User: The target is a DUF3168 domain-containing protein from Alphaproteobacteria, and the binder is a 64-residue minibinder.
Target sequence: MMEPSLALQKAVRARLIGTPAVTALVPAANVLDKNSRPEVFPSIIIGEAQTVPGDGLARTRYTVFADLHLWQTEPGLAFVKGVAGALWGAFRTPFYTIDGHHVADLHITSSRFIRDPDGLHSHGIISVEAQLAEIMP
Starting binder, the first reference: SPKREKLWVEFYDKNGKVVATFLLRVKKISKELIEFLYELGKGTEDIPPEIKEKIDKFIEKEEQ
Every structure and every effect on binding discussed here is computed from models, not measured. First, K17M + F22Y, in a loop and on strand 2 of the binder. Is this variant a stronger binder than the reference?

Advisor: No, it's predicted to be a weaker binder, so the starting design remains the reference. Binder Phe22 packs against the target's Tyr96. As Tyr22 it makes only marginal contact with Tyr96, Val103 and Ala104. Position 17 goes the other way: Lys17 grazes the target's Met136, while Met17 packs against Pro137. Binder Trp8 also picks up target Asp55. A plausible reason for the loss is the polar hydroxyl that Tyr brings to a greasy contact, but the two substitutions aren't separated here.

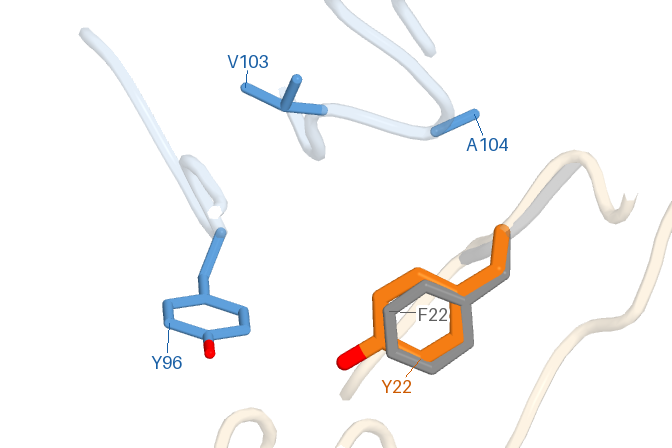
Close-up of F22Y, with the old side chain in gray, the new one in orange and target residues Tyr96, Val103 and Ala104 in blue. These views use one predicted model apiece and draw its polar contacts as dashes; some don't hold up in repeat predictions, and the text doesn't count them.

User: Now T21I + D46L. Position 21 is on strand 2 and position 46 is in a loop. Does this variant lose or gain affinity relative to the reference?

Advisor: It gains affinity, according to the prediction, and both substitutions are carried forward into a new reference. Thr21 already packs against the target's His102, and Ile21 keeps that contact with a larger, fully nonpolar side chain, which may be part of the gain. Position 46 has no steady contact with the target either before or after. Binder Trp8 now also packs against target Asp55. Since the pair is tested together, neither substitution can claim the improvement.

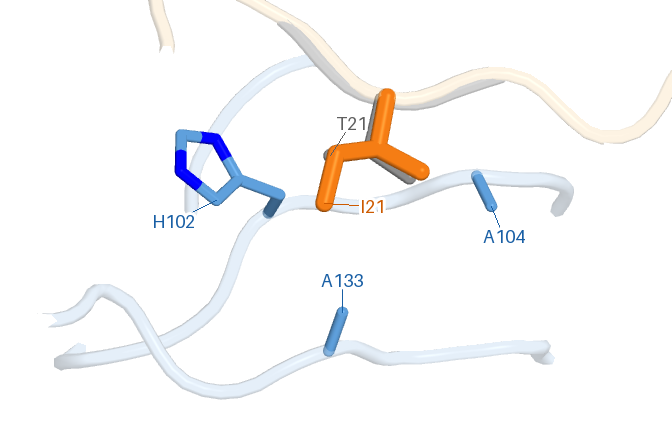
Close-up of T21I, with target residues His102, Ala104 and Ala133.

User: Next, V18I + P48E on that reference. Val18 is in a loop and Pro48 is in helix 2. Which better describes this variant: a stronger binder or a weaker one?

Advisor: A weaker one, by a large predicted margin, so the reference stands. Ile18 still packs against the target's His102, as Val18 does. Glu48 keeps Pro48's contact with target Tyr96 and adds hydrogen bonds to Thr97, including one to its backbone. Elsewhere, Lys52 gains target Pro94, but Phe22 loses its packing on Tyr96. One inference is that the new polar contacts don't repay the cost of placing a charge at a nonpolar patch. Which substitution does more harm is unresolved.

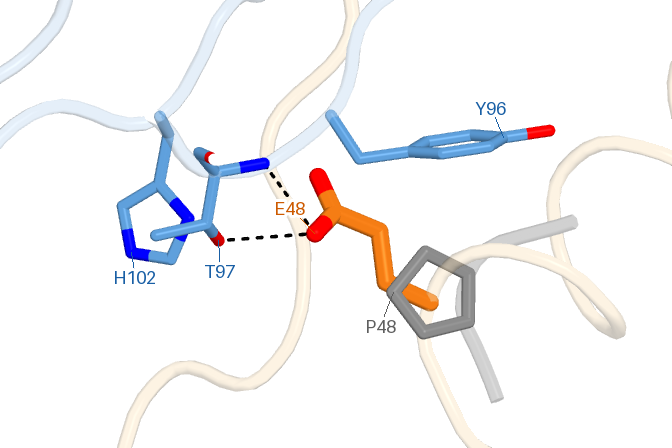
Close-up of P48E, with target residues Tyr96, Thr97 and His102.

User: Imagine a binder that differs from the reference only by L23V, on strand 2. How does its affinity compare?

Advisor: Lower affinity than the reference is the prediction, and Leu23 stays. The listed contacts at this position hardly change: both Leu23 and Val23 pair backbone to backbone with the target's Ala104 and pack against Ala104, Asp105 and Gln131. Nearby, Ile21 gains Ala104 while Trp8 loses Asp55. Val is smaller than Leu, so it probably fills the same space less completely. This is a single substitution, so the predicted loss belongs to it.

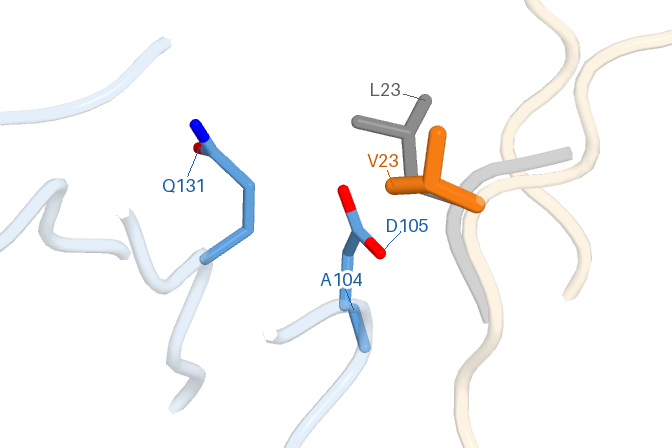
Close-up of L23V, with target residues Ala104, Asp105 and Gln131.

User: What about K6I + F22W, on strands 1 and 2? Is it a stronger binder?

Advisor: No, it's expected to be a weaker one, and the reference is unchanged. Trp22 keeps Phe22's packing on the target's Tyr96 and adds Ala104. Lys6 only brushes target Asp55, and Ile6 has no steady contact at all. The costs appear in the neighbors: Trp8 loses Asp55, Leu23 loses Asp105 and Pro48 loses Tyr96. The bulkier Trp may disturb the packing around it, though K6I is present too and could contribute.

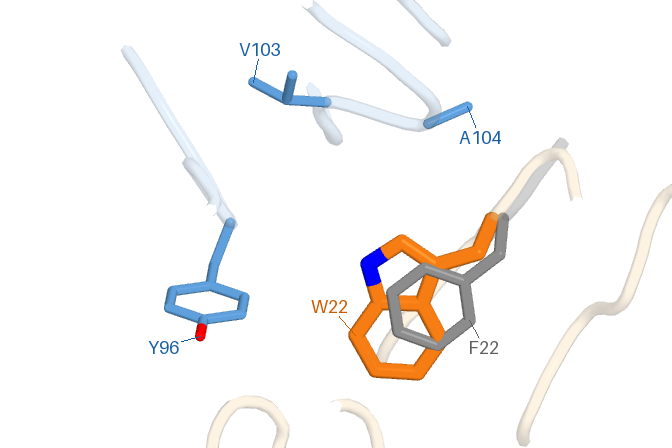
Close-up of F22W, with target residues Tyr96, Val103 and Ala104.

User: Take W8L + P48M, on strand 1 and in helix 2. Does the variant gain or lose affinity?

Advisor: It loses affinity, and the predicted drop is large, so neither substitution is kept. Trp8 packs against four target residues: Asp55, Arg61, Ala104 and Gln131. Leu8 makes only slight contact with Arg61 and Ala104. Met48 still packs on Tyr96, as Pro48 does. Val18 gains a backbone hydrogen bond to target His102, and Ile21 gains Ala104, but these don't rescue the design. Leu is much smaller than Trp and not aromatic, which likely explains the lost contacts, though P48M may share in the predicted harm.

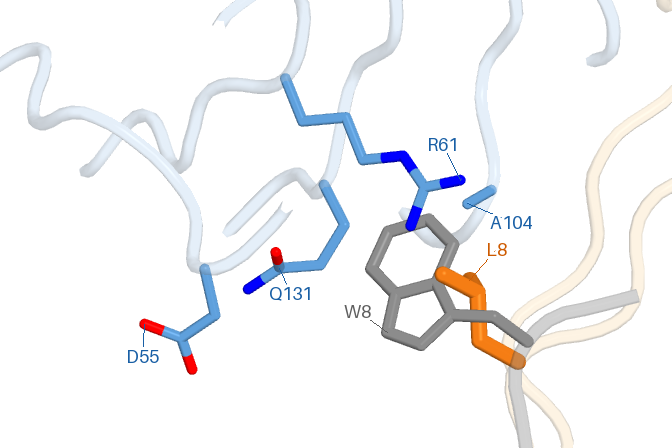
Close-up of W8L, with target residues Asp55, Arg61, Ala104 and Gln131.

User: And A20E + P48W? Ala20 is on strand 2. Is this variant a stronger binder than the reference, or a weaker one?

Advisor: A weaker one, far weaker in the prediction, and the reference holds. Ala20 lightly touches the target's His102, whereas Glu20 hydrogen-bonds to it. Trp48 packs on Tyr96 just as Pro48 does. Lys17 also gains Pro137. Against that, Trp8 loses Asp55 and Val18 loses His102. The two new side chains are both much larger than the old ones and may push their neighbors out of place, but the pair can't be untangled.

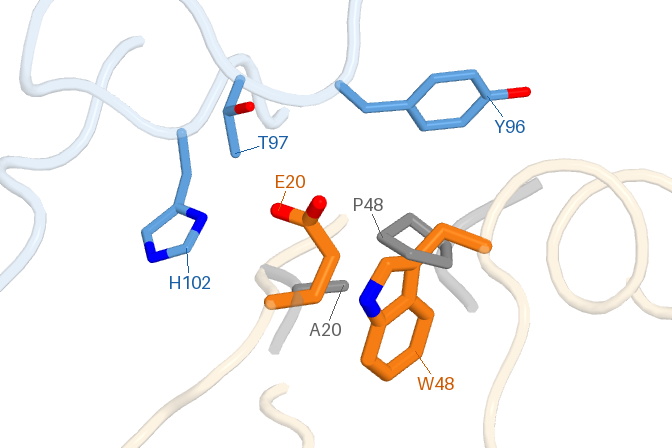
Close-up of A20E + P48W, with target residues Tyr96, Thr97 and His102.

User: Suppose the only differences from the reference are R25Y on strand 2 and P48Y in helix 2. How does the affinity compare?

Advisor: Much lower than the reference, as modeled, so Arg25 and Pro48 both remain. Arg25 forms a salt bridge with the target's Asp105, while Tyr25 only packs against it. Tyr48 looks richer on paper: it packs on Tyr96 and Thr97 and hydrogen-bonds to His102. Trp8 also gains a hydrogen bond to Asp55. Losing the positive charge opposite Asp105 is a likely cause of the drop, though P48Y can't be cleared.

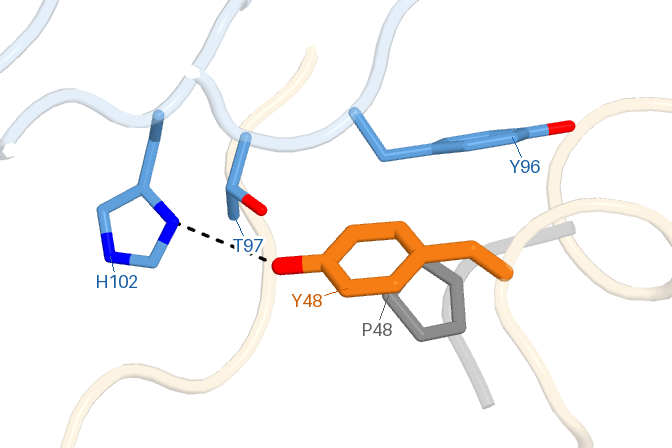
Close-up of P48Y, with target residues Tyr96, Thr97 and His102.

User: V9S swaps a nonpolar side chain for a small polar one on strand 1. Does it lose or gain affinity?

Advisor: It gains affinity in the prediction, and V9S joins T21I and D46L in the new reference. Neither Val9 nor Ser9 has a steady contact with the target, even though the residues on either side, Trp8 and Glu10, both do. The contacts therefore don't explain the improvement. As a single substitution, it does at least get the credit.

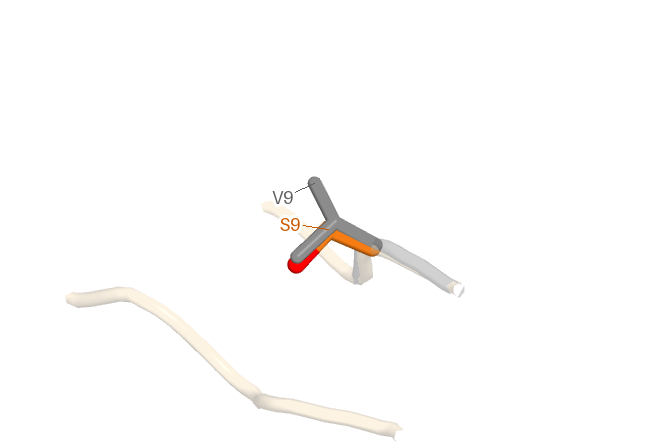
Close-up of V9S, where no target residue is close enough to be drawn.

User: On that reference, K17N alone, in the loop before strand 2. Is it a stronger binder?

Advisor: No, it's predicted to be a much weaker binder, and Lys17 stays. In the reference, Lys17 makes only light contact with the target's Pro137. With Asn17, the modeling doesn't settle on a reliable placement of the binder, so there are no new contacts to interpret. Asn is shorter and carries no charge, and either difference could matter. The size of the drop is more than Lys17's slight contact would suggest.

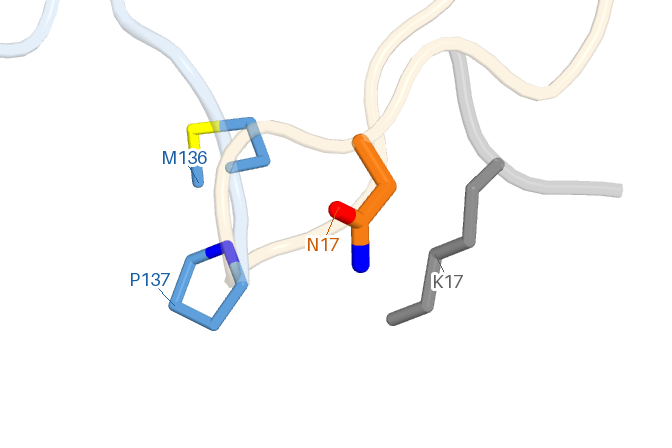
Close-up of K17N, laid onto the earlier design's pose, with target residues Met136 and Pro137.

User: Then S1D, at the very start of the chain. Which describes it: a stronger binder, or a weaker one?

Advisor: Neither; it's predicted to bind about equally well, and the reference keeps Ser1. Neither Ser1 nor Asp1 has a steady contact with the target. Adding a negative charge here seems to make little difference, which fits a position away from the interface.

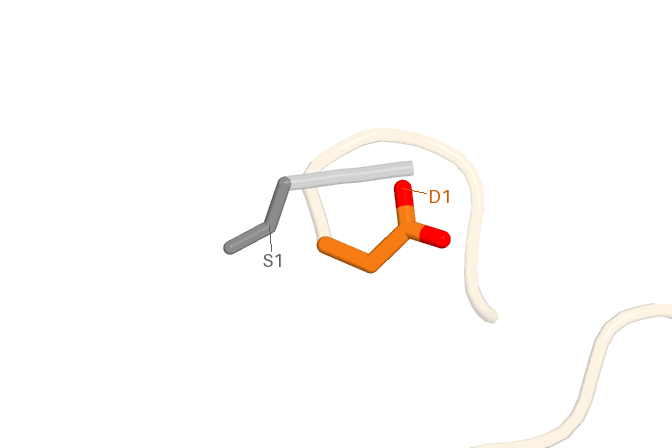
Close-up of S1D, where no target residue is close enough to be drawn.

User: How does affinity compare for K17N + I51L, which adds a helix 2 substitution to the loop one?

Advisor: Far lower than the reference, by prediction, so neither is adopted. Lys17 starts with its light touch on the target's Pro137, and Ile51 with no steady target contact. The variant again lacks a dependable modeled placement, leaving the new contacts unknown. K17N alone has a similarly large predicted loss, so it could account for this one. I51L's own effect stays hidden.

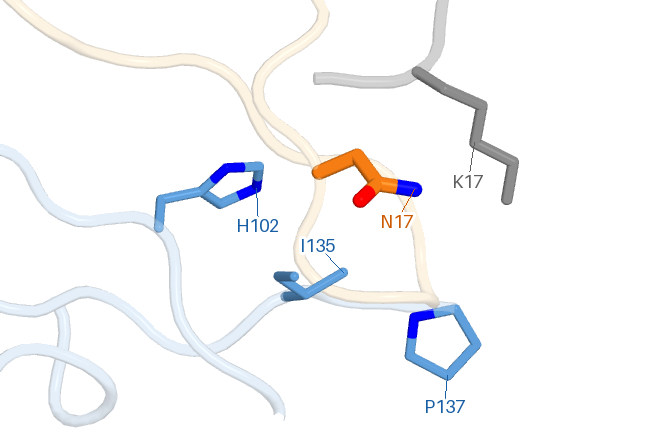
Close-up of K17N, laid onto the earlier design's pose, with target residues His102, Ile135 and Pro137.

User: F22Y + L23V changes two neighbors on strand 2. Does the variant gain or lose affinity?

Advisor: It loses affinity, heavily so in the prediction, and the reference is retained. Before the change, Phe22 packs on the target's Tyr96, while Leu23 pairs with the backbone of Ala104 and packs against Ala104 and Asp105. Afterward, no trustworthy arrangement emerges from the model. L23V alone is already predicted to weaken binding, on an earlier reference, and a polar Tyr22 may add to that. How the harm divides between them is unclear.

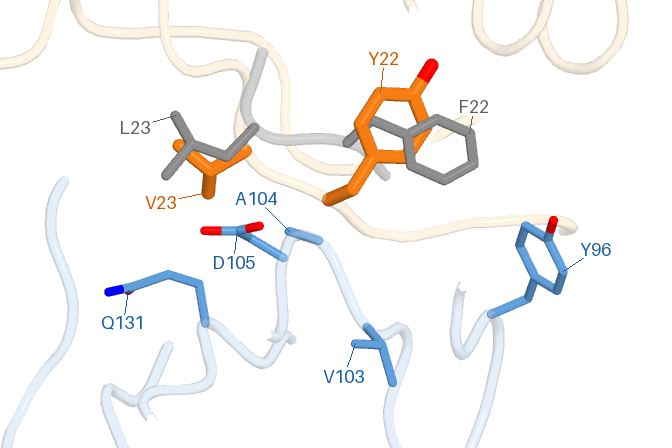
Close-up of F22Y + L23V, laid onto the earlier design's pose, with target residues Tyr96, Val103, Ala104, Asp105 and Gln131.

User: Now I21V + I47T, on strand 2 and in the loop before helix 2. Is it a stronger binder than the reference?

Advisor: Yes, stronger, according to the prediction, and both substitutions enter the new reference. Ile21 packs on the target's His102. Val21 keeps that contact and adds Ala104 and Ala133. Position 47 has no steady target contact as either Ile or Thr. The slimmer Val may sit more snugly among these residues, but I47T comes with it, so the gain belongs to the pair.

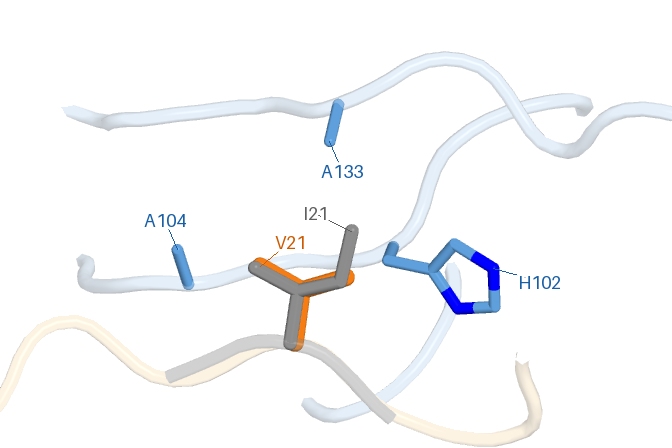
Close-up of I21V, with target residues His102, Ala104 and Ala133.

User: W8V + K52S touches strand 1 and helix 2. Which is it, a stronger binder or a weaker one?

Advisor: A weaker one, as predicted, so Trp8 and Lys52 stay. Trp8 packs against the target's Asp55, Arg61, Ala104 and Gln131, and Val8 keeps just a faint contact with Arg61. Lys52 packs on Tyr96, while Ser52 scarcely reaches it. Both new side chains are smaller than the ones they replace, which fits the lost contact. Their separate shares of the loss aren't known.

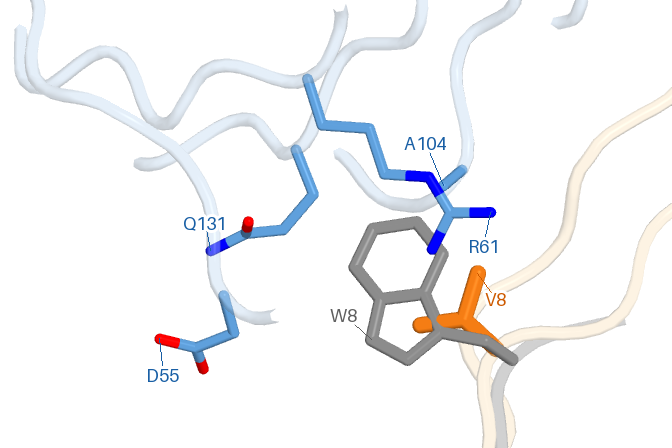
Close-up of W8V, with target residues Asp55, Arg61, Ala104 and Gln131.

User: Consider A20I + F22A, which enlarges one strand 2 side chain and shrinks another. How does its affinity compare?

Advisor: Lower than the reference, the prediction says, and neither change is kept. Phe22's packing on the target's Tyr96 disappears, and Ala22 has only a weak contact with Ala104. Ile20 lightly touches Tyr96 and His102, where Ala20 touches His102 alone. Lys52 gains Pro94. The small Ala22 can't replace the aromatic surface of Phe, and Ile20 doesn't appear to make up for it, though its own effect isn't isolated.

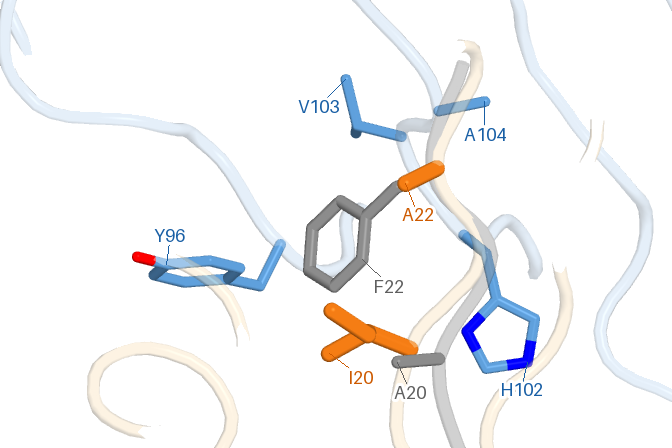
Close-up of A20I + F22A, with target residues Tyr96, His102, Val103 and Ala104.

User: Does V18S + P49W, in a loop and in helix 2, lose or gain affinity?

Advisor: It loses affinity, with a large predicted drop, and the reference is unchanged. Val18 packs on the target's His102 and Pro49 on Tyr96. For the variant, the model offers no placement firm enough to read contacts from. Ser18 is smaller and more polar than Val, and Trp49 is far bulkier than Pro, so either could plausibly disrupt the fit. Nothing here tells them apart.

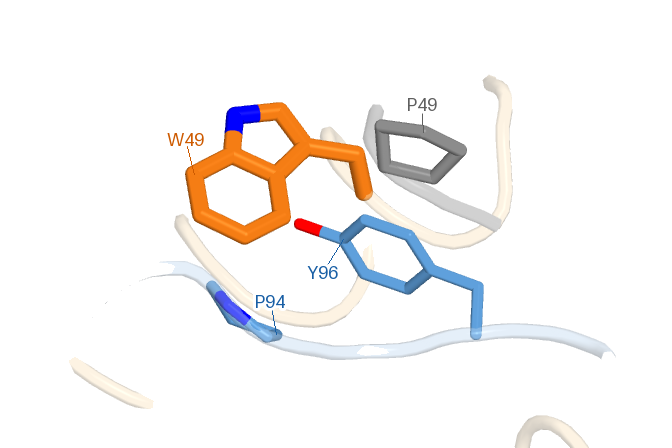
Close-up of P49W, laid onto the earlier design's pose, with target residues Pro94 and Tyr96.

User: V21Q + P48M returns to two positions seen before. Is this variant a stronger binder?

Advisor: No, it's a weaker binder in the prediction, and Val21 and Pro48 remain. Gln21 keeps the target's His102 but gives up Ala104 and Ala133. Met48 holds Tyr96 and adds Thr97. Around them, Trp8 trades Asp55 for Leu132, and Lys52 loses Tyr96. A polar Gln is a likely mismatch for the two alanines, but P48M may also contribute.

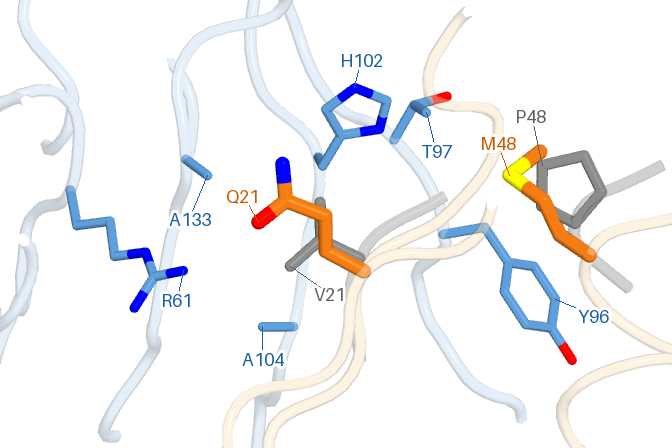
Close-up of V21Q + P48M, with target residues Arg61, Tyr96, Thr97, His102, Ala104 and Ala133.

User: And A20R by itself, on strand 2: higher or lower affinity than the reference?

Advisor: Lower, and by a wide predicted margin, so Ala20 stays. Both Ala20 and Arg20 only skim the target's His102, and Lys52 even gains Pro94. The contacts don't account for so large a loss. A long, charged side chain may simply be hard to accommodate here, but that is a guess from size and charge.

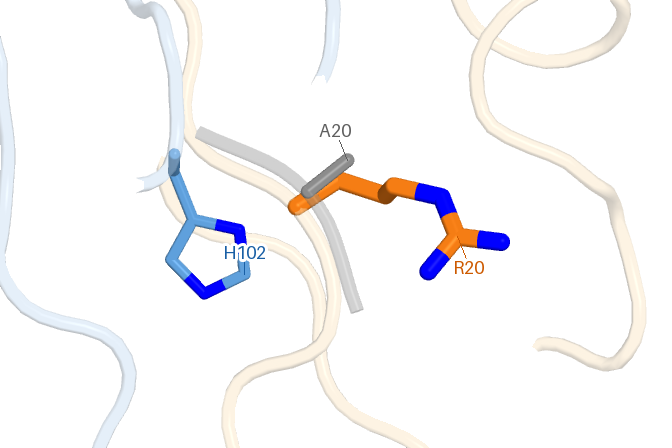
Close-up of A20R, with target residue His102.

User: Which design is the overall best, and what does this target want from a binder?

Advisor: The best is the reference that now stands, carrying T21V, D46L, V9S and I47T relative to the start. It is predicted to bind far better than the starting design.
Final binder sequence: SPKREKLWSEFYDKNGKVVAVFLLRVKKISKELIEFLYELGKGTELTPPEIKEKIDKFIEKEEQ

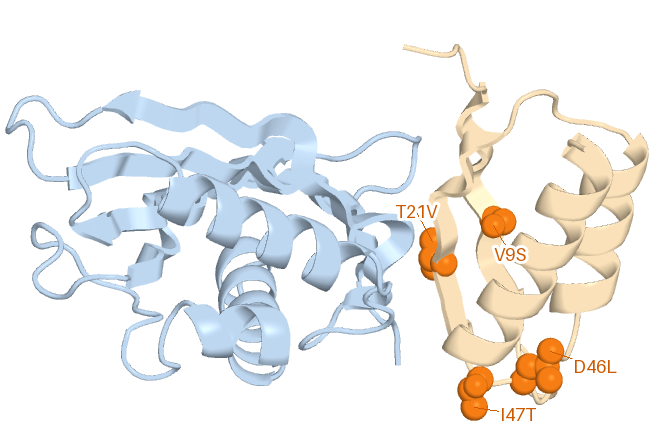
The whole final complex, with the target in pale blue, the binder in pale orange and the side chains that differ from the start as orange spheres.

Advisor: The predictions favor a largely nonpolar surface framed by a few charges. On strand 1, position 8 wants a large aromatic: Trp8 spans the target's Asp55, Arg61, Ala104 and Gln131, and both smaller replacements come with losses, though always alongside another change. Glu10, never varied, forms a salt bridge with Arg61.

On strand 2, position 21 favors a compact nonpolar side chain against His102, Ala104 and Ala133, with Val in the best design. Position 22 favors Phe against Tyr96; Tyr, Trp and Ala all appear in weaker variants, never alone. Leu23 is better supported, since trimming it to Val is predicted to hurt by itself. Arg25 suits Asp105 through its charge, though its one replacement is paired. Ala20 is best left small: Arg alone is predicted to be very harmful, and Glu and Ile occur only in losing pairs.

In the loop, keep Lys17, because Asn alone is predicted to cost a great deal, and keep Val18 against His102, with less certainty. In helix 2, Pro48, Pro49 and Lys52 gather around Tyr96. Every replacement tried at these three positions accompanies a loss, but none is tested alone, so caution is wiser than a firm rule.

Extra contacts are no guarantee, as the P48E and P48Y variants show. Nor is the interface everything: V9S is predicted to help without touching the target, for reasons the contacts don't reveal.